Nanobody mutations against a Leptospiraceae phosphoglycolate phosphatase

A loop aspartate, gripped by two basic residues of the starting nanobody, marked this site on phosphoglycolate phosphatase from a Leptospiraceae bacterium. All structures and binding effects here were inferred by computation, and none was observed experimentally.

Target: MDKIRLLAFDVDGTLFSTENIIAGTYQSAIRRFSESSGENILVPSKEAIINEIGKPVKTIFRNLLPDISEEERDIISRSVLHILCEKIENGEGHYYEGIQETIEGLNQAGFIICAASNGRYPYIESVLKTAGVFSYFDSLVTLDYEKIHQKGEILNVYKQEYRLTSKEILMIGDRASDREAADFAETYFLYCEYGHANPGEVTRYDWKVDSLLGMLGLFGLR

Starting nanobody: QVQLVESGGGLVQAGGSLRLSCAASGYLFFLYNMGWYRQAPGKERELVAGIEGGSEETYYADSVKGRFTISRDNAKNTVYLQMNSLKPEDTAVYYCAAQFGKRGSFDYWGQGTQVTVSS

Predicted complex (target, then binder):
């Protein structure tokens, strides 16, 4: 714990939840494309969409809409991003309680705070700016670019660029994929039990919290 | 991990224009915040303009707002400074700089390019 200098946050299910808006956003974007293109595209169920959230965006669309072209999926994907960012900026979605106090407290304690997310950069930026915490984040690295293929590679970018060892970095997340990212980069893992994990999904962690505010207690700041 | 090479400096009359270029090496250029600094003889180095990695939001020193424009081309790993309505006070060595993240100062610097604005 005492050697940790950099906190790498996942966003979905850790800082912010799109659970109440994301399925409708995907369905709206797909319907709009179906109407404008004249194609009769099957709209995925809310359950199917929710089960894909947290994966890389191109993977989500290939799984949900395998029978259309990549170009068509990309058009719909941009529409989803646009609609989602507007909803977030209008106050929709759900921030986990204590996000401002937690992030501010961690920053005041001298931690380097970064994002490590499968989400797209404009989405992550919109979430953090709307929460009023964007200025505390030193870097936001995502899987937007073909040069970074998995979340664990993001942690290695931070290791290299901040000149830190693996044990000076804490991956903070709510899913098995966050544990996997920490394993890949050989970092510590803080499990956010309050997030979106299924029962039994996350079985290994170095520490866990049941709320964002619990992180302040974990680091001896409250 | 980033090397920076400036070009495009020179002598120009007041009211004229110049375009500076900064060629950057590096595999993840798009993540770096980029800036232009300048230093006149006997003065401290000062920020002229910056452009964030990721968001590409720009910011300018008050003395150059409306006259200078910073831009980047991530496909070419290049940052530009378009300088219009140049004044003798703009005479300086101009440096390209790069920074990963927001903490600390810019870590990587070019060798600089001279801009001289004659009256």
């Amino acid at each position: 714990m005492d050697k940790i200098r950099l906190l790498a946050f996942d966003v979905d299910g850790t800082l912010f939840s799109t659970e109440n808006i994301i399925a409708g956003t995907y369905q709206s974007a797909i319907r709009r494309f179906s109407e404008s293109s004249g194609e009769n595209i099957l709209v995925p169920s809310k359950e199917a969409i929710i089960n894909e959230i947290g994966k890389p965006v191109k993977t989500i669309f290939r799984n949900l809409l395998p029978d259309i072209s990549e170009e068509e999926r990309d058009i719909i994907s941009r529409s989803v991003l646009h609609i989602l960012c507007e909803k977030i900026e209008n106050g929709e979605g759900h921030y986990y309680e204590g996000i401002q106090e937690t992030i501010e407290g961690l920053n005041q304690a001298g931690f380097i705070i970064c994002a490590a997310s499968n989400g797209r950069y404009p989405y992550i930026e919109s979430v953090l700016k709307t929460a009023g915490v964007f200025s505390y984040f030193d870097s936001l690295v995502t899987l937007d670019y073909e040069k970074i293929h998995q979340k664990g590679e993001i942690l290695n970018v931070y290791k290299q660029e901040y000149r830190l060892t693996s044990k000076e970095i804490l991956m903070i997340g709510d899913r098995a994929s966050d544990r996997e990212a920490a394993d890949f980069a050989e970092t510590y893992f803080l499990y956010c039990e309050y997030g979106h994990a299924n029962p039994g999904e996350v079985t290994r962690y170095d520490w866990k919290v049941d709320s964002l505010l619990g992180m302040l207690g974990l680091f001896g700041l409250r | 991990q980033v090397q920076l090479v400036e070009s495009g400096g020179g002598l120009v009359q007041a009211g004229g224009s110049l375009r500076l270029s900064c060629a950057a090496s590096g595999y993840l250029f798009f993540l770096y915040n980029m800036g232009w600094y300048r230093q006149a003889p006997g003065k401290e180095r000062e920020l002229v303009a910056g452009i964030e990695g990721g968001s590409e939001e720009t910011y300018y020193a008050d003395s150059v707002k409306g006259r200078f424009t910073i831009s980047r081309d991530n496909a070419k790993n290049t940052v530009y400074l378009q300088m219009n309505s140049l004044k003798p006070e703009d005479t300086a060595v101009y440096y390209c700089a790069a920074q990963f993240g927001k903490r600390g100062s810019f870590d990587y610097w070019g060798q600089g390019t001279q801009v001289t604005v004659s009256s």

Numbering runs sequentially along each chain, without antibody conventions. The aspartate was target D138, held by K102 and R103 of CDR3. Nearby, binder F100 lay against target S139 and the helix carrying V157, Y158, E161 and Y162. CDR1 reached target V141 and K147, while CDR2 faced target E125 and K129. Each step mutated the baseline, meaning the best design up to that point.

1. F100→Y/G101→I/R103→Y, all in CDR3, was predicted to be severely damaging. No reliable binding pose emerged. The mutations added a hydroxyl to the ring lying against the target helix, put a branched side chain where glycine had skimmed target D138, and removed the arginine that bonded to target F111's backbone. Any of these could have been responsible.

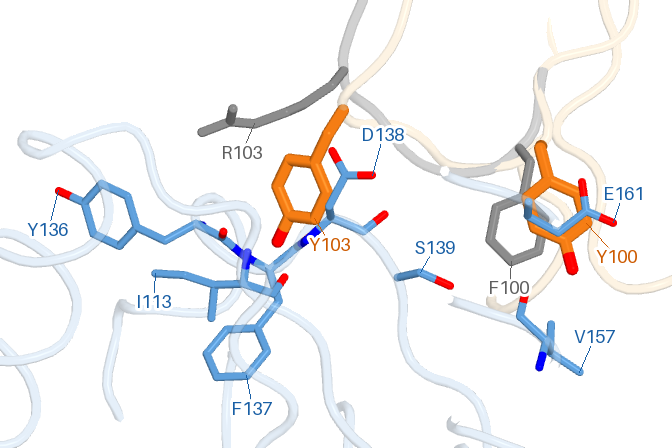
F100→Y/R103→Y laid onto the earlier pose near target D138, S139 and E161, with old side chains gray, new ones orange and target residues blue. Dashes in these pictures mark polar contacts in a single prediction; a bond that most other predictions lack is treated as absent in the text.

2. Y32→S/F100→L/K102→T was expected to reduce affinity sharply, and the variant could not be placed with confidence. In CDR1, Y32 had hydrogen-bonded to target E161, while K102 had reached the backbone of target F134 and F137. All three replacements were smaller, so lost reach was a plausible cause.

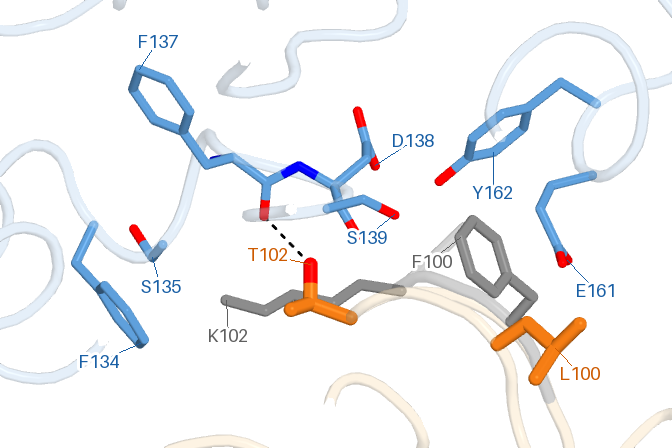
K102→T/F100→L near target F134, F137, D138 and Y162.

3. With E57→R/K102→R, predicted binding was improved. In CDR2, E57 had paired with target K129 while sitting near the like-charged E125; arginine reversed this, pairing with E125 and sitting near K129. R102 kept the lysine's backbone hydrogen bonds and gained contact with target F134, as might suit its broad, flat guanidinium group. Either mutation could have supplied the gain, and both entered the baseline.

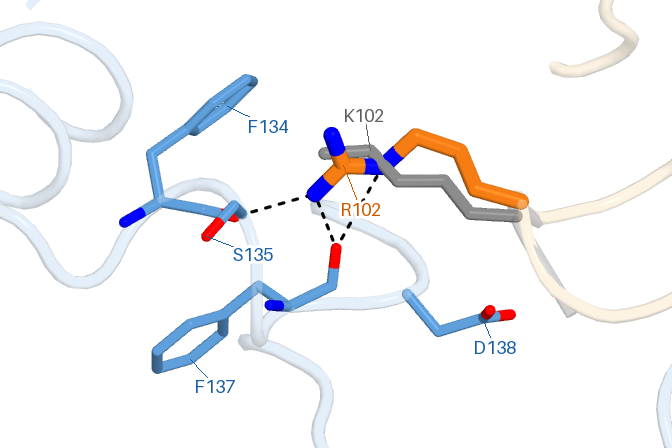
K102→R beside target F134, S135, F137 and D138.

4. The predicted effect of F30→Y/F100→L was strongly negative, with no dependable pose. F30, in CDR1, had rested against target Y145 and K147. Adding a hydroxyl there and removing the ring at position 100 may each have disturbed a nonpolar contact.

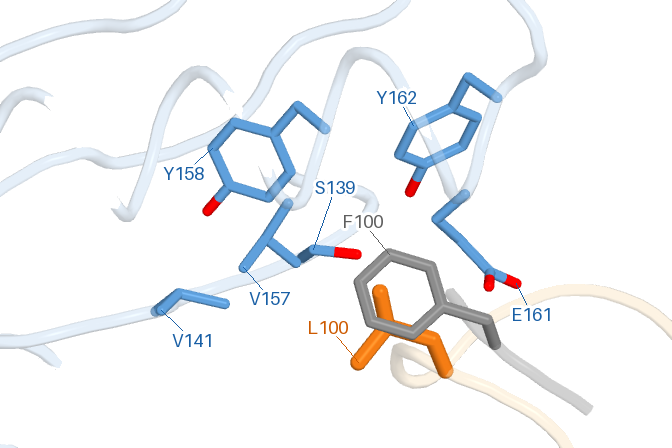
F100→L among target S139, V157, Y158, E161 and Y162.

5. F30→L/R57→K/R103→Y was computed to be highly unfavorable. Again the complex was too uncertain to read new contacts from. Lysine preserved the charge facing target E125, so losing the F30 ring or the R103 guanidinium seemed likelier causes, although neither was tested alone.

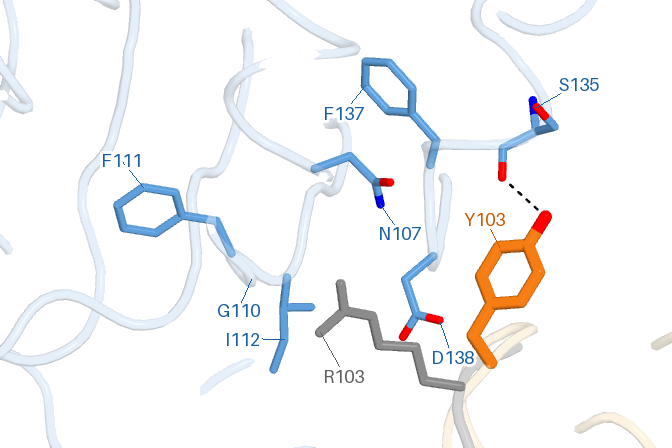
R103→Y near target N107, F111, I112 and D138.

6. For Y27→F/L31→M/S55→L, predicted binding was greatly reduced. In CDR1, Y27 had lain against target K147 and made two hydrogen bonds with it, whereas F27 held no stable contact. M31 extended from target V141 to Y145 and V157, and L55 in CDR2 met target P122. These additions apparently did not offset the loss at K147 and a lost backbone bond from binder R102 to target D138. The baseline stayed.

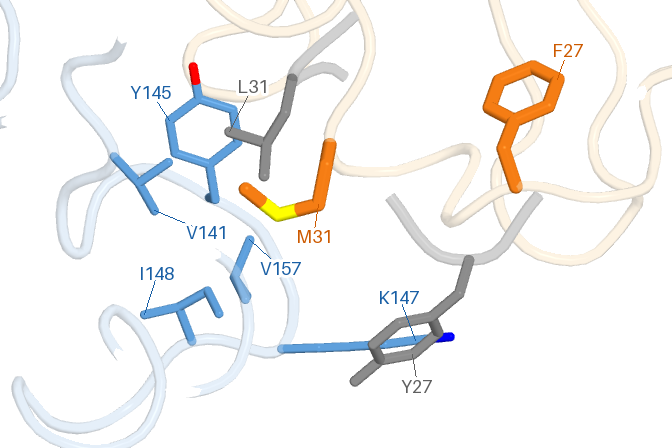
L31→M/Y27→F near target V141, Y145, K147 and V157.

7. Y27→V/G101→A was predicted to be damaging. Valine let go of target K147, and alanine only grazed target D138, S139 and Y162, as glycine had. Binder L28 lost target V157, and R102 and R103 each lost a backbone bond to D138. The added methyl may have strained CDR3, but its effect could not be separated from that of losing the tyrosine.

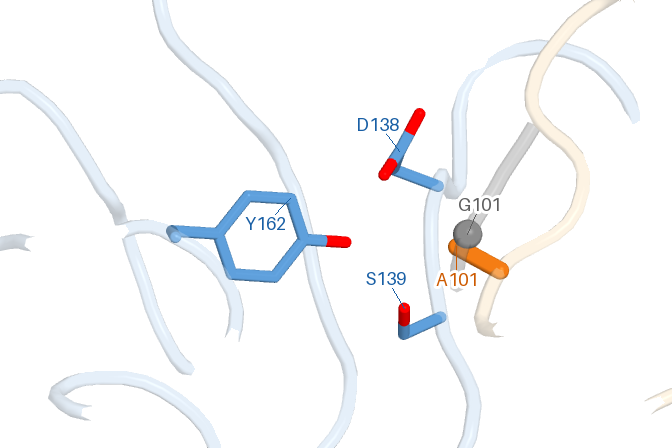
G101→A beside target D138, S139 and Y162.

8. F100→W alone was expected to reduce affinity. The indole hydrogen-bonded to target S139 and reached V141, but gave up contact with target Y158, and binder F30 came away from target K147. This suggested that phenylalanine fitted the spot better than a larger ring, even one offering a hydrogen bond.

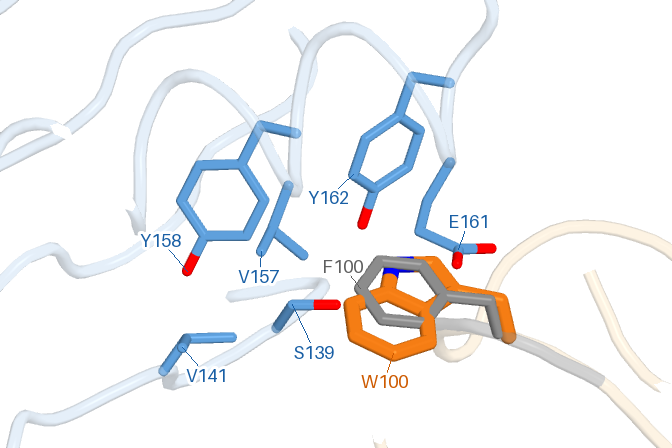
F100→W among target S139, V141, V157, Y158 and Y162.

9. The predicted effect of L31→I/F100→L was negative. I31 still touched target V141, but L100 no longer reached V157. Binder S105 gained hydrogen bonds to the backbone of target E161 and Y162, while the R57 salt bridge, the R102 bond to target F134 and the F30 contact with target K147 disappeared. The smaller side chain at 100 may have let the interface settle differently.

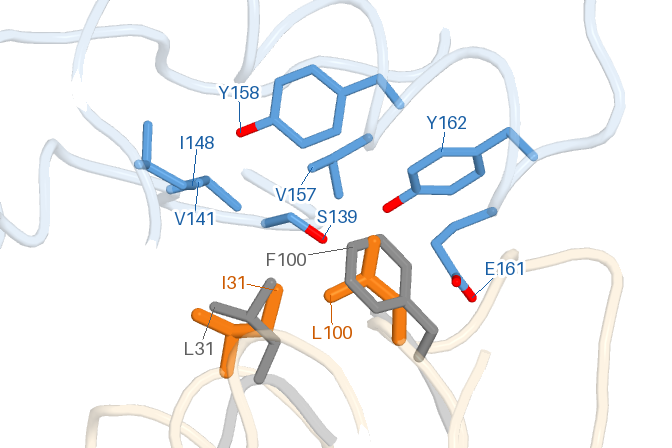
F100→L/L31→I near target V141, V157, Y158 and Y162.

10. L28→Y in CDR1 was predicted to be advantageous. Leucine had touched only target V157, whereas tyrosine spanned V157 and I148, probably covering more nonpolar surface. Binder Y27 lost its bond to the backbone of target K147, so that particular bond appeared dispensable. Y28 joined the baseline.

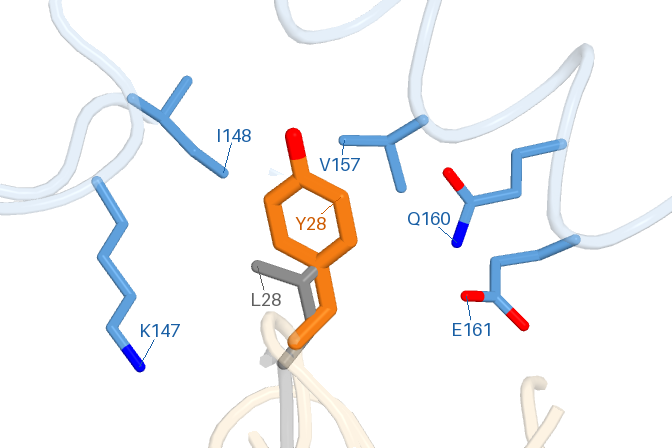
L28→Y near target K147, I148, V157 and E161.

11. G54→K/S55→K/R57→D in CDR2 was computed to be unfavorable. Both lysines met target Y121, which their predecessors had only brushed, and K55 formed a salt bridge with target E125 while approaching the like-charged K129. D57 lost the arginine's bridge and found no lasting partner. Moving the positive charge along the loop may have been a poor trade, or losing glycine may have constrained the turn.

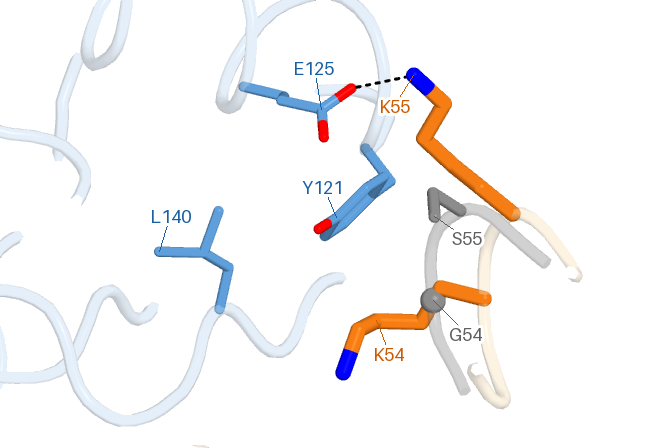
S55→K/G54→K near target Y121, E125 and L140.

12. Y27→H/F100→L/G101→Q was expected to reduce affinity greatly. The pose shifted: H27 left target K147 and only brushed Q160, L100 traded target S139 and Y162 for V141, and Q101 made just glancing contacts. Binder Y28 also lost target I148. New contacts from binder Q1 and L31 apparently did not compensate for disturbing both CDR1 and CDR3.

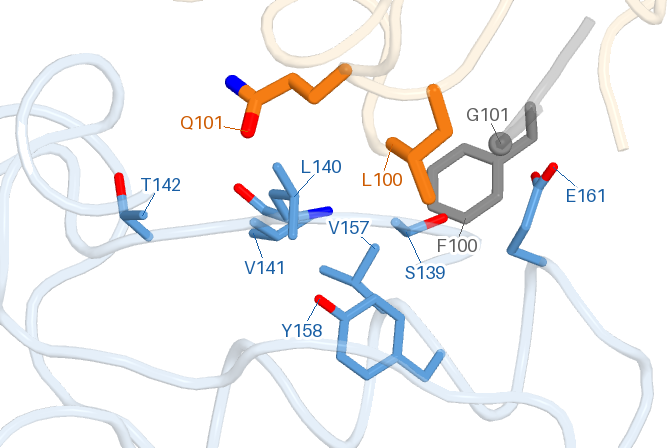
F100→L/G101→Q near target S139, V141, V157 and Y158.

13. E56→G/G104→Q/D107→S was expected to enhance affinity. None of the three original residues had held a stable contact, but Q104 in CDR3 now lay against target D138 and hydrogen-bonded to it. Binder R102 added contact with D138, and R103 gained bonds to target N107 and the S135 backbone. G56 and S107 stayed clear of the target, though removing two acids may have helped near an acidic surface. All three were kept, with their individual shares unknown.

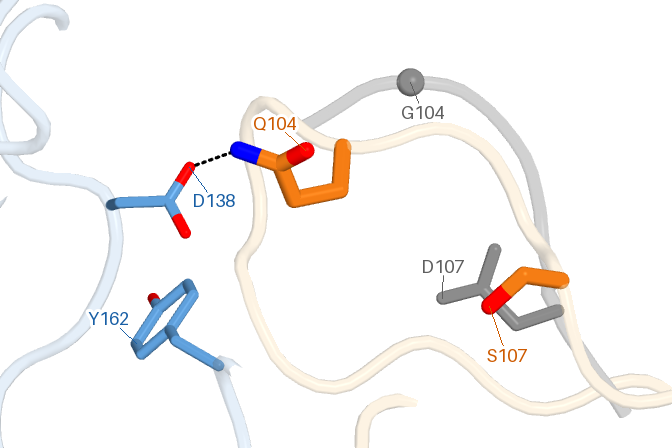
G104→Q/D107→S with target D138 and Y162.

14. With N33→H/Q99→K/S105→P, predicted binding was improved, and all three were carried forward. None of these positions, one in CDR1 and two in CDR3, touched the target consistently before or after, so contacts did not explain the gain. Proline might have stiffened CDR3, but that remained a guess.

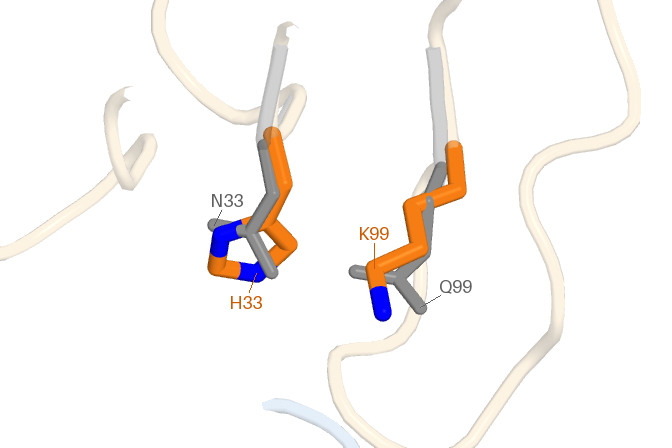
N33→H/Q99→K, with no target residue close enough to be drawn.

The design from step 14 was the best overall, with a confidently modelled interface and far better predicted binding than the start. It carried L28→Y/N33→H/E56→G/E57→R/Q99→K/K102→R/G104→Q/S105→P/D107→S.

Final nanobody: QVQLVESGGGLVQAGGSLRLSCAASGYYFFLYHMGWYRQAPGKERELVAGIEGGSGRTYYADSVKGRFTISRDNAKNTVYLQMNSLKPEDTAVYYCAAKFGRRQPFSYWGQGTQVTVSS

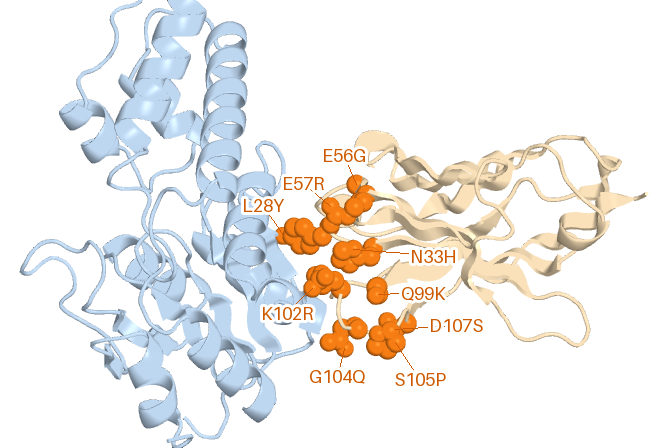
The whole final complex, with the target pale blue, the binder pale orange and side chains differing from the start as orange spheres.

Overall, the predictions favored long hydrogen-bond donors around target D138: binder R102 and R103 reaching the neighboring backbone, and Q104 meeting the aspartate itself. Against the helix bearing target V157, Y158 and Y162, they favored phenylalanine at binder position 100, with Y32 bonding to target E161. In CDR1 they favored aromatic Y27, Y28 and F30 around target K147 and I148, with L31 on target V141. R57 supplied a positive partner for target E125, although it was never isolated as the source of a gain.

The predictions argued against enlarging F100 to tryptophan. Every variant that otherwise replaced F100, or replaced Y27, F30, L31 or G101, also fared worse, as did those with tyrosine at 103, but always alongside other mutations. Extra contacts were no guarantee of better predicted binding when existing ones at target K147 or D138 were lost.